The target is prefoldin subunit alpha from Methanococcoides.

Target sequence: MSETSEQDARNLAAQHRELQQNAESVNQQLGMVQMSIEDCTRAILTLEELKSASGAINTMIPLGAGALIHANIADVDKIVVSVGAGISVEKTPTEAIETLTQRKEELGKVVERLNGTLTQIGQRLASIESAVGNRPPQ

Starting minibinder sequence: SPDYSGLSPAQKEALMQEVARQMEELVEAGRRYMLEQGGTEDAKRGFRLVVYLLEAYAQARNRAIAQ

This is the structural model for those sequences.
């Protein structure tokens, strides 16, 4: 095997390792974004209950360790929403739902981009594996 | 406070099953309370709220265990 052919094999192996690492990183990012979408979805469901309320709501708050405390939510119209950069604003349930729905839509676009990146990485990995499979054995 | 770092995958799964069991008990407690309040639309709304809060708590707990 010539020196150039050995360099080509080493370069393909290095590219394959880097692409696998990139895929793992992208998968980790995808998982984090999907968790954020789930959080938005659940928050929206909760806010819909507050929006439909005709007054104060009697509910229970989990304290952890299997404990609940009875609570009365007197002010269902004042929702504190974090909007980034350590800033929070007060919104009505309708406004908070709009904010979280838009955030969920933006996160959905990130999911689409990350899935597209995974597809591109997969295609490049398959191409490298095909190129290695056509090489003569040592 | 609990330290999950030394647990096997089977031990982590057992903890998540215990979280699920505890959530089922608390949901049932909330349902009983809703019915004791007459099953009114206001009581039903309160029950749906506690279920959403319990789901958020359980998911946060399970994310910490799985880490």
């Amino acid at each position: 095997m010539s020196e150039t052919s050995e360099q080509d094999a080493r370069n393909l192996a290095a590219q394959h390792r880097e692409l696998q690492q990139n895929a793992e990183s992208v998968n980790q990012q995808l998982g984090m974004v999907q968790m954020s979408i789930e959080d938005c979805t659940r928050a929206i469901l909760t806010l819909e209950e507050l929006k439909s309320a005709s007054g104060a709501i009697n509910t229970m708050i989990p304290l952890g360790a299997g404990a609940l405390i009875h609570a009365n939510i007197a002010d269902v119209d004042k929702i504190v929403v974090s909007v980034g950069a350590g800033i929070s604003v007060e919104k009505t349930p309708t406004e908070a739902i709009e904010t979280l729905t838009q955030r969920k839509e933006e996160l959905g676009k990130v999911v689409e981009r990350l899935n597209g990146t995974l597809t591109q990485i997969g295609q490049r990995l398959a191409s490298i594996e095909s190129a290695v499979g056509n090489r003569p054995p040592q | 406070s609990p330290d999950y770092s030394g647990l096997s995958p089977a031990q982590k799964e057992a903890l998540m099953q215990e979280v699920a069991r505890q959530m089922e008990e608390l949901v049932e407690a909330g349902r009983r309370y809703m019915l004791e309040q007459g099953g009114t639309e206001d009581a039903k709304r309160g029950f749906r709220l506690v279920v959403y809060l319990l789901e958020a708590y359980a998911q946060a707990r399970n994310r910490a265990i799985a880490q």

All structures and binding outcomes described here are computed predictions, not measurements.

Round 1 makes the edit R63V in the starting design, and the variant ranks worse. Arg63, on the binder's second helix, rests against the target's Met35 and forms salt bridges with its Glu38 and Asp39. The variant cannot be placed reliably on the target, but a short, neutral valine presumably gives up both the reach and the charge pairing.

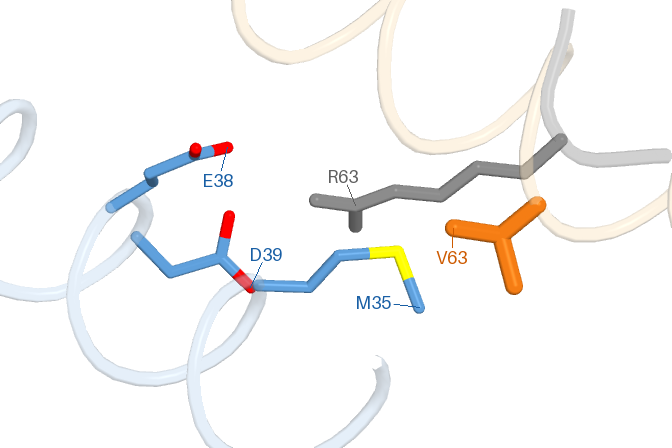
R63V, with the old side chain in gray, the new one in orange, and target residues Met35, Glu38 and Asp39 in blue. The close-ups each come from a single predicted structure, whose polar contacts are dashed; the discussion ignores those that don't recur across predictions.

Round 2 combines R45I and G46E, for a predicted loss. On the second helix, Arg45 pairs with target Glu49, hydrogen-bonds to Ser52 and lies against Ala53 and Ile57, while the binder's Gly46 makes a backbone hydrogen bond to target Thr59. The new contacts are uncertain, and either losing the positive charge or crowding that backbone bond could be responsible.

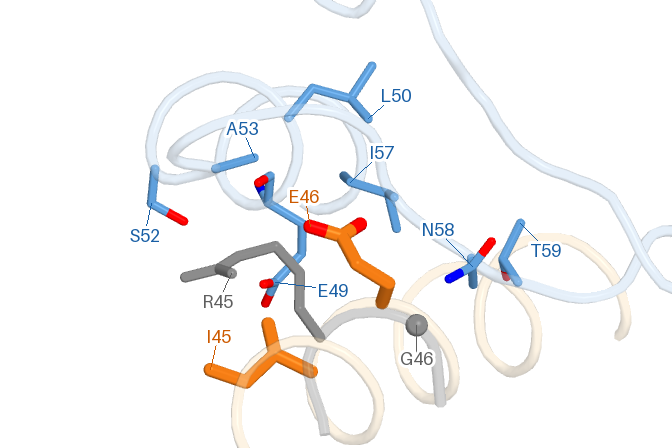
R45I and G46E laid onto the earlier pose, near target Glu49, Ser52, Ile57 and Thr59.

With Q59W in round 3, predicted affinity is lower. The binder's Gln59 hydrogen-bonds to Glu38 and Arg42 on a target helix. No dependable pose emerges for tryptophan, whose large ring may fit poorly among these charged side chains.

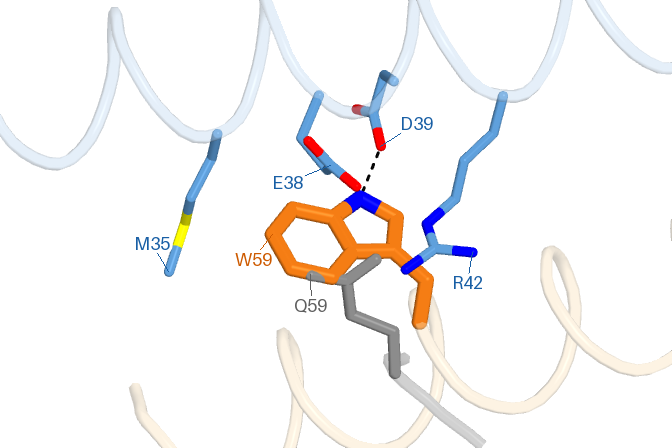
Q59W beside target Met35, Glu38, Asp39 and Arg42.

Round 4 tries G46Y, which is predicted to diminish binding. Having no side chain, glycine lets a helix come close to its partner, here close enough to bond with target Thr59. Tyrosine probably obstructs that approach, although its placement is unresolved.

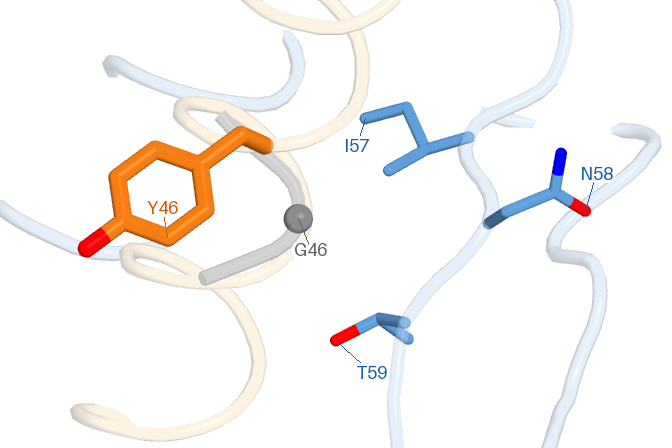
G46Y laid onto the earlier pose, with target Ile57, Asn58 and Thr59.

Q59Y, in round 5, ranks worse than the starting design. Tyrosine's hydroxyl could in principle replace one of glutamine's hydrogen bonds to target Glu38 and Arg42, but there is no trustworthy pose to show it. As with tryptophan, ring bulk is a plausible cause.

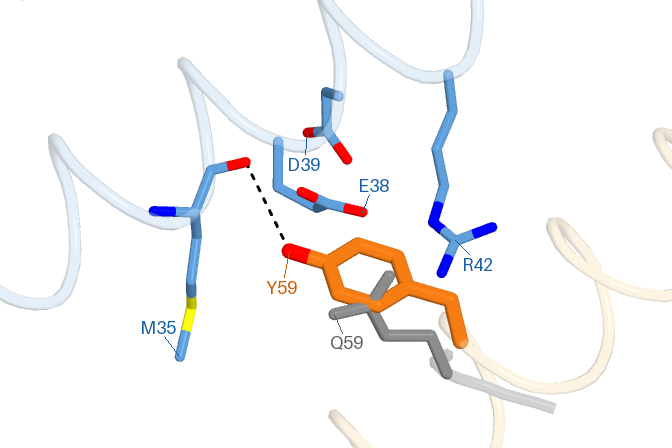
Q59Y with target Met35, Glu38, Asp39 and Arg42.

Round 6 makes Y33W and yields a large predicted gain. On the binder's first helix, Tyr33 lies against the target strand residues Met60 and His70. Tryptophan keeps both contacts and also reaches Asn58, so its broader ring seems to cover this surface more fully. This variant becomes the best design so far.

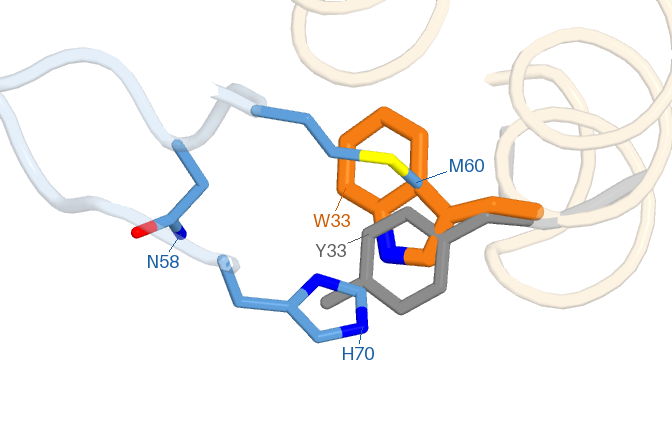
Y33W against target Asn58, Met60 and His70.

Round 7 pairs W33H with R48G, and the result is expected to be a much weaker binder. Histidine shrinks the ring covering target Asn58, Met60 and His70, while glycine removes the salt bridge from binder Arg48 to target Glu49. Either could be costly, and the variant has no reliable pose to examine.

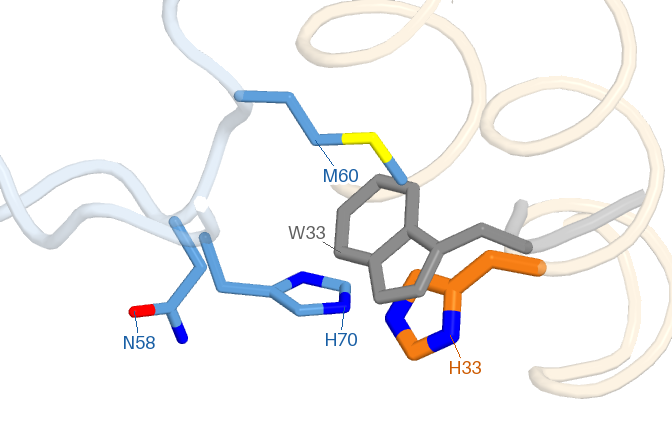
W33H laid onto the earlier pose, with target Asn58, Met60 and His70.

In round 8, V50I and Q59E together lower predicted affinity. Isoleucine at binder position 50 touches target Met60, just as valine does. Gln59 only grazes the target in the best design so far, and glutamate there puts a negative charge near target Glu38. Elsewhere, binder Glu55 loses its salt bridge to target Arg42, while binder Leu49 gains contact with target Glu49. Repulsion is a reasonable suspect, but neither edit is tested alone.

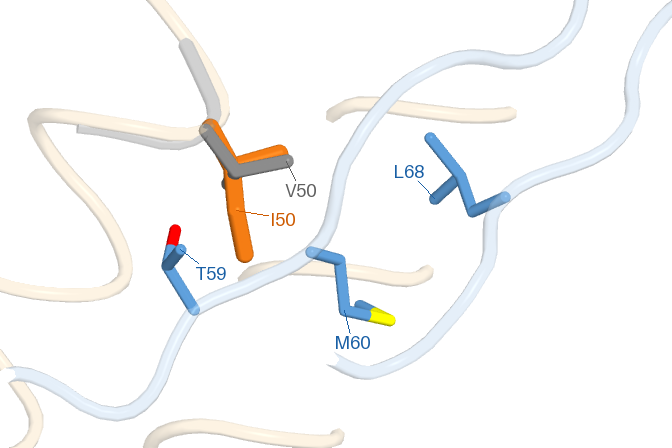
V50I near target Thr59, Met60 and Leu68.

Round 9 brings R45S and G46H, and a large predicted loss. Serine cannot reproduce arginine's salt bridge to target Glu49, and histidine adds a ring where the binder's backbone meets target Thr59. The binding geometry is uncertain, but the result echoes the earlier changes to these two residues.

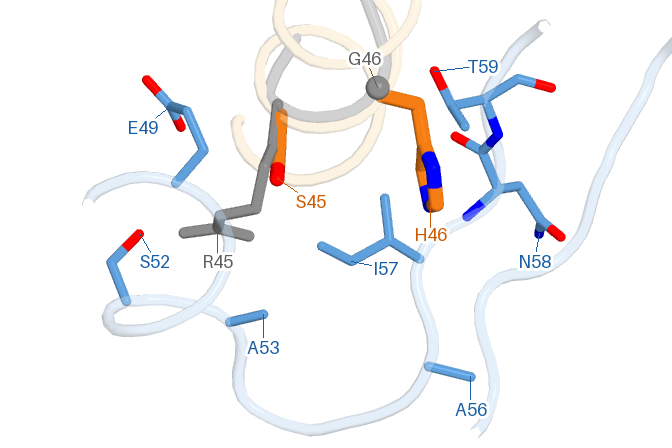
R45S and G46H laid onto the earlier pose, near target Glu49, Ser52, Ile57 and Thr59.

Q22N and L26W, in round 10, rank far worse. Both sit on the binder's first helix, where Gln22 merely brushes the target loop at Ala65 and Gly66, and Leu26 nestles against target Gly66 and Leu68. Tryptophan may be too large for that spot, though paired edits and an unresolved pose leave this a guess.

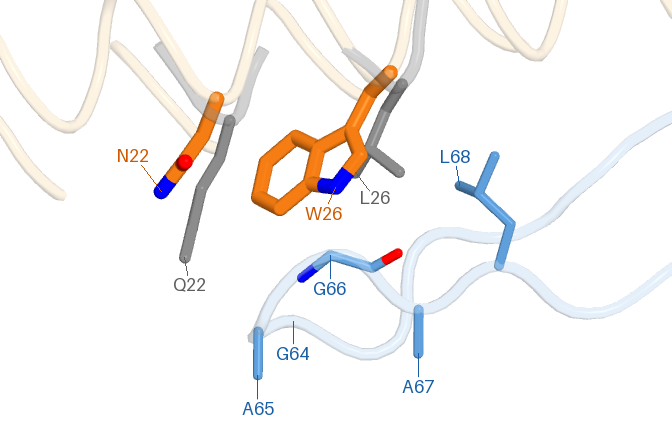
Q22N and L26W beside the target stretch from Gly64 to Leu68.

Round 11 tests E55Q, and predicted affinity is essentially unchanged. Glutamine still leans on target Arg42 but loses glutamate's salt bridge to it, and binder Leu49 picks up contact with target Glu49. That charge pair appears dispensable, perhaps because water competes for it. The best design so far keeps Glu55.

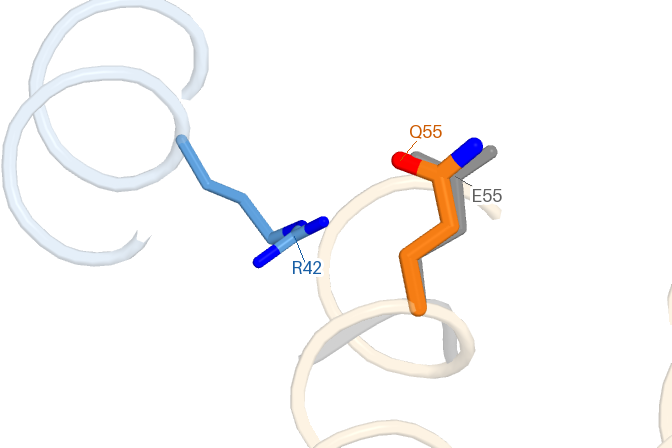
E55Q next to target Arg42.

In round 12, Q59K is predicted to diminish binding. Where glutamine makes only glancing contact, lysine forms a salt bridge with target Glu38 but also presses against the positively charged Arg42. With opposite charges so close together on the target, either charge at binder position 59 seems liable to meet repulsion.

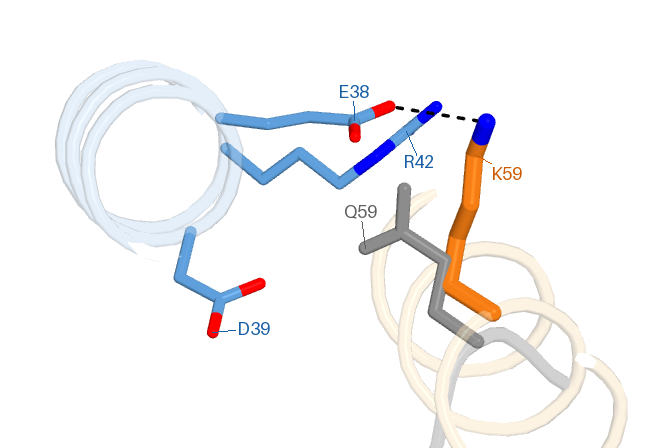
Q59K among target Glu38, Asp39 and Arg42.

Round 13 joins R45K to L54H, and predicted affinity is much lower. Lysine retains the charge that binder Arg45 offers target Glu49, whereas histidine puts a polar ring where binder Leu54 covers target Pro62. Spoiling that nonpolar contact could hurt, but the new arrangement is unclear and this round alone cannot divide the blame.

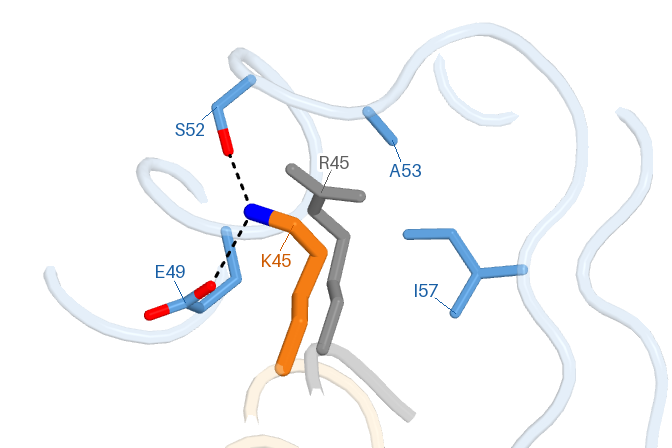
R45K with target Glu49, Ser52, Ala53 and Ile57.

V50Y, in round 14, gives a large predicted loss. Valine touches target Met60, and tyrosine extends to Pro62 and Leu68 as well, while binder Trp33 gains target Thr59. However, binder Tyr57 loses contact with target Gly64, and the salt bridge from binder Glu55 to target Arg42 breaks. The rigid ring may wedge the helix out of position, so added contacts need not mean a better fit.

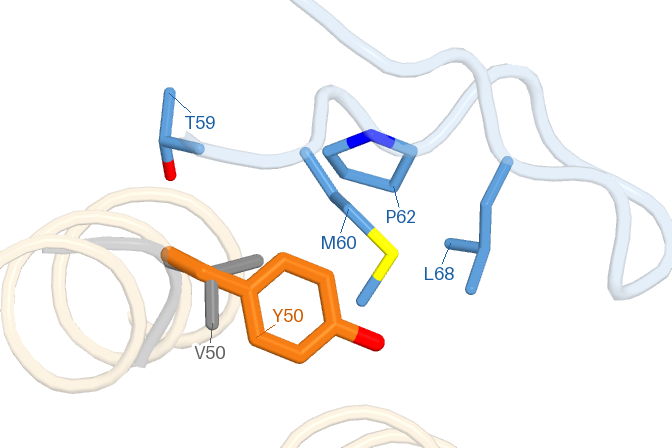
V50Y among target Thr59, Met60, Pro62 and Leu68.

Round 15 takes R45K alone, and it ranks worse. Lysine keeps the salt bridge to target Glu49, a hydrogen bond to Ser52 and the contacts with Ala53 and Ile57. It loses the packing against Glu49 and the bond to Ser52's backbone, suggesting that arginine's broad, hydrogen-bonding tip matters beyond its charge. The loss is smaller than in round 13, which implies that L54H adds a cost there.

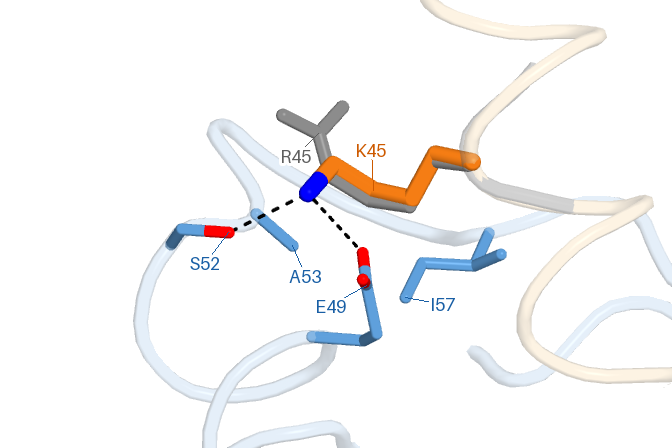
R45K beside target Glu49, Ser52, Ala53 and Ile57.

Round 16 combines V50L and Q59A, and the variant is expected to be a stronger binder. Leucine holds on to target Met60 and reaches Leu68, plausibly filling the nonpolar space without tyrosine's bulk. Alanine only skims target Arg42. Binder Glu55 loses its hold on that arginine and binder Arg63 now sits near it, yet the design tolerates both shifts. Neither edit can be credited separately, and both join Trp33 in the best design so far.

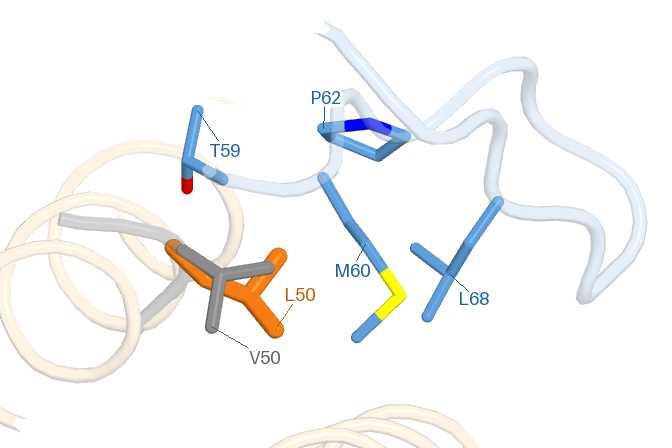
V50L among target Thr59, Met60, Pro62 and Leu68.

In round 17, L49I is predicted to boost binding. The binder's Leu49 touches target Thr46 and Thr59, and isoleucine adds Glu49 and Ile57. Branching nearer the backbone may suit this space between the target's helix and strand. Nearby, binder Arg45 trades a hydrogen bond to target Ser52 for packing against it, and binder Tyr52 loses contact with target Glu49. The edit is kept.

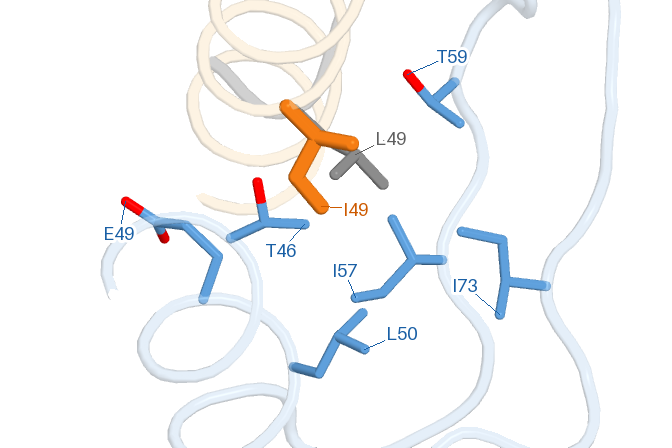
L49I with target residues including Thr46, Glu49, Ile57 and Thr59.

The best design overall carries Y33W, L49I, V50L and Q59A, and ranks far better than the start.

Its sequence: SPDYSGLSPAQKEALMQEVARQMEELVEAGRRWMLEQGGTEDAKRGFRILVYLLEAYAAARNRAIAQ

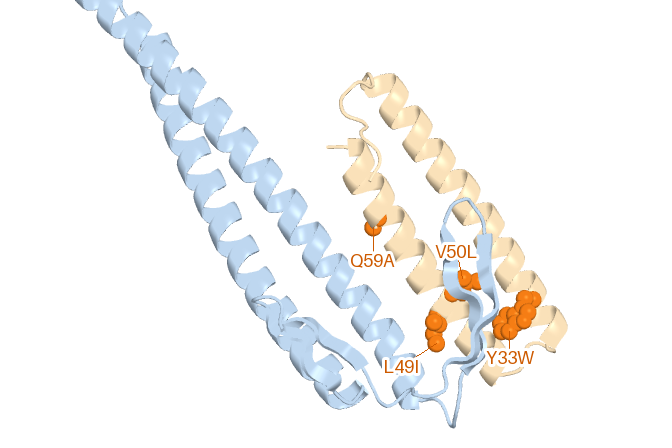
The whole final complex, with the target in pale blue, the binder in pale orange, and side chains that differ from the start as orange spheres.

Against this target, the predictions favor closely fitted nonpolar side chains over the strands. On the binder's first helix, that means tryptophan at 33 across target Asn58, Met60 and His70, with leucine retained at 26 beside target Leu68. On the second helix, it means isoleucine at 49 between target Thr46 and Ile57, and probably leucine at 50 over Met60 and Leu68. Binder Leu53 and Leu54 cover target Pro62, while binder Tyr52 meets target Leu45 and Thr46, and binder Tyr57 meets target Gly64.

Around that core, the predictions favor arginines facing the target's acidic residues, with binder Arg45 and Arg48 at Glu49 and binder Arg63 at Asp39. Even lysine falls short at 45. Binder position 46 is best left as glycine, with its backbone bonded to target Thr59, and position 59 appears to suit a small, neutral residue. The changes to avoid are aromatic bulk at 46, 50 or 59, a charge at 59, and loss of the interface arginines. Paired edits also caution, less firmly, against a large ring at 26, a small one at 33 and a polar one at 54.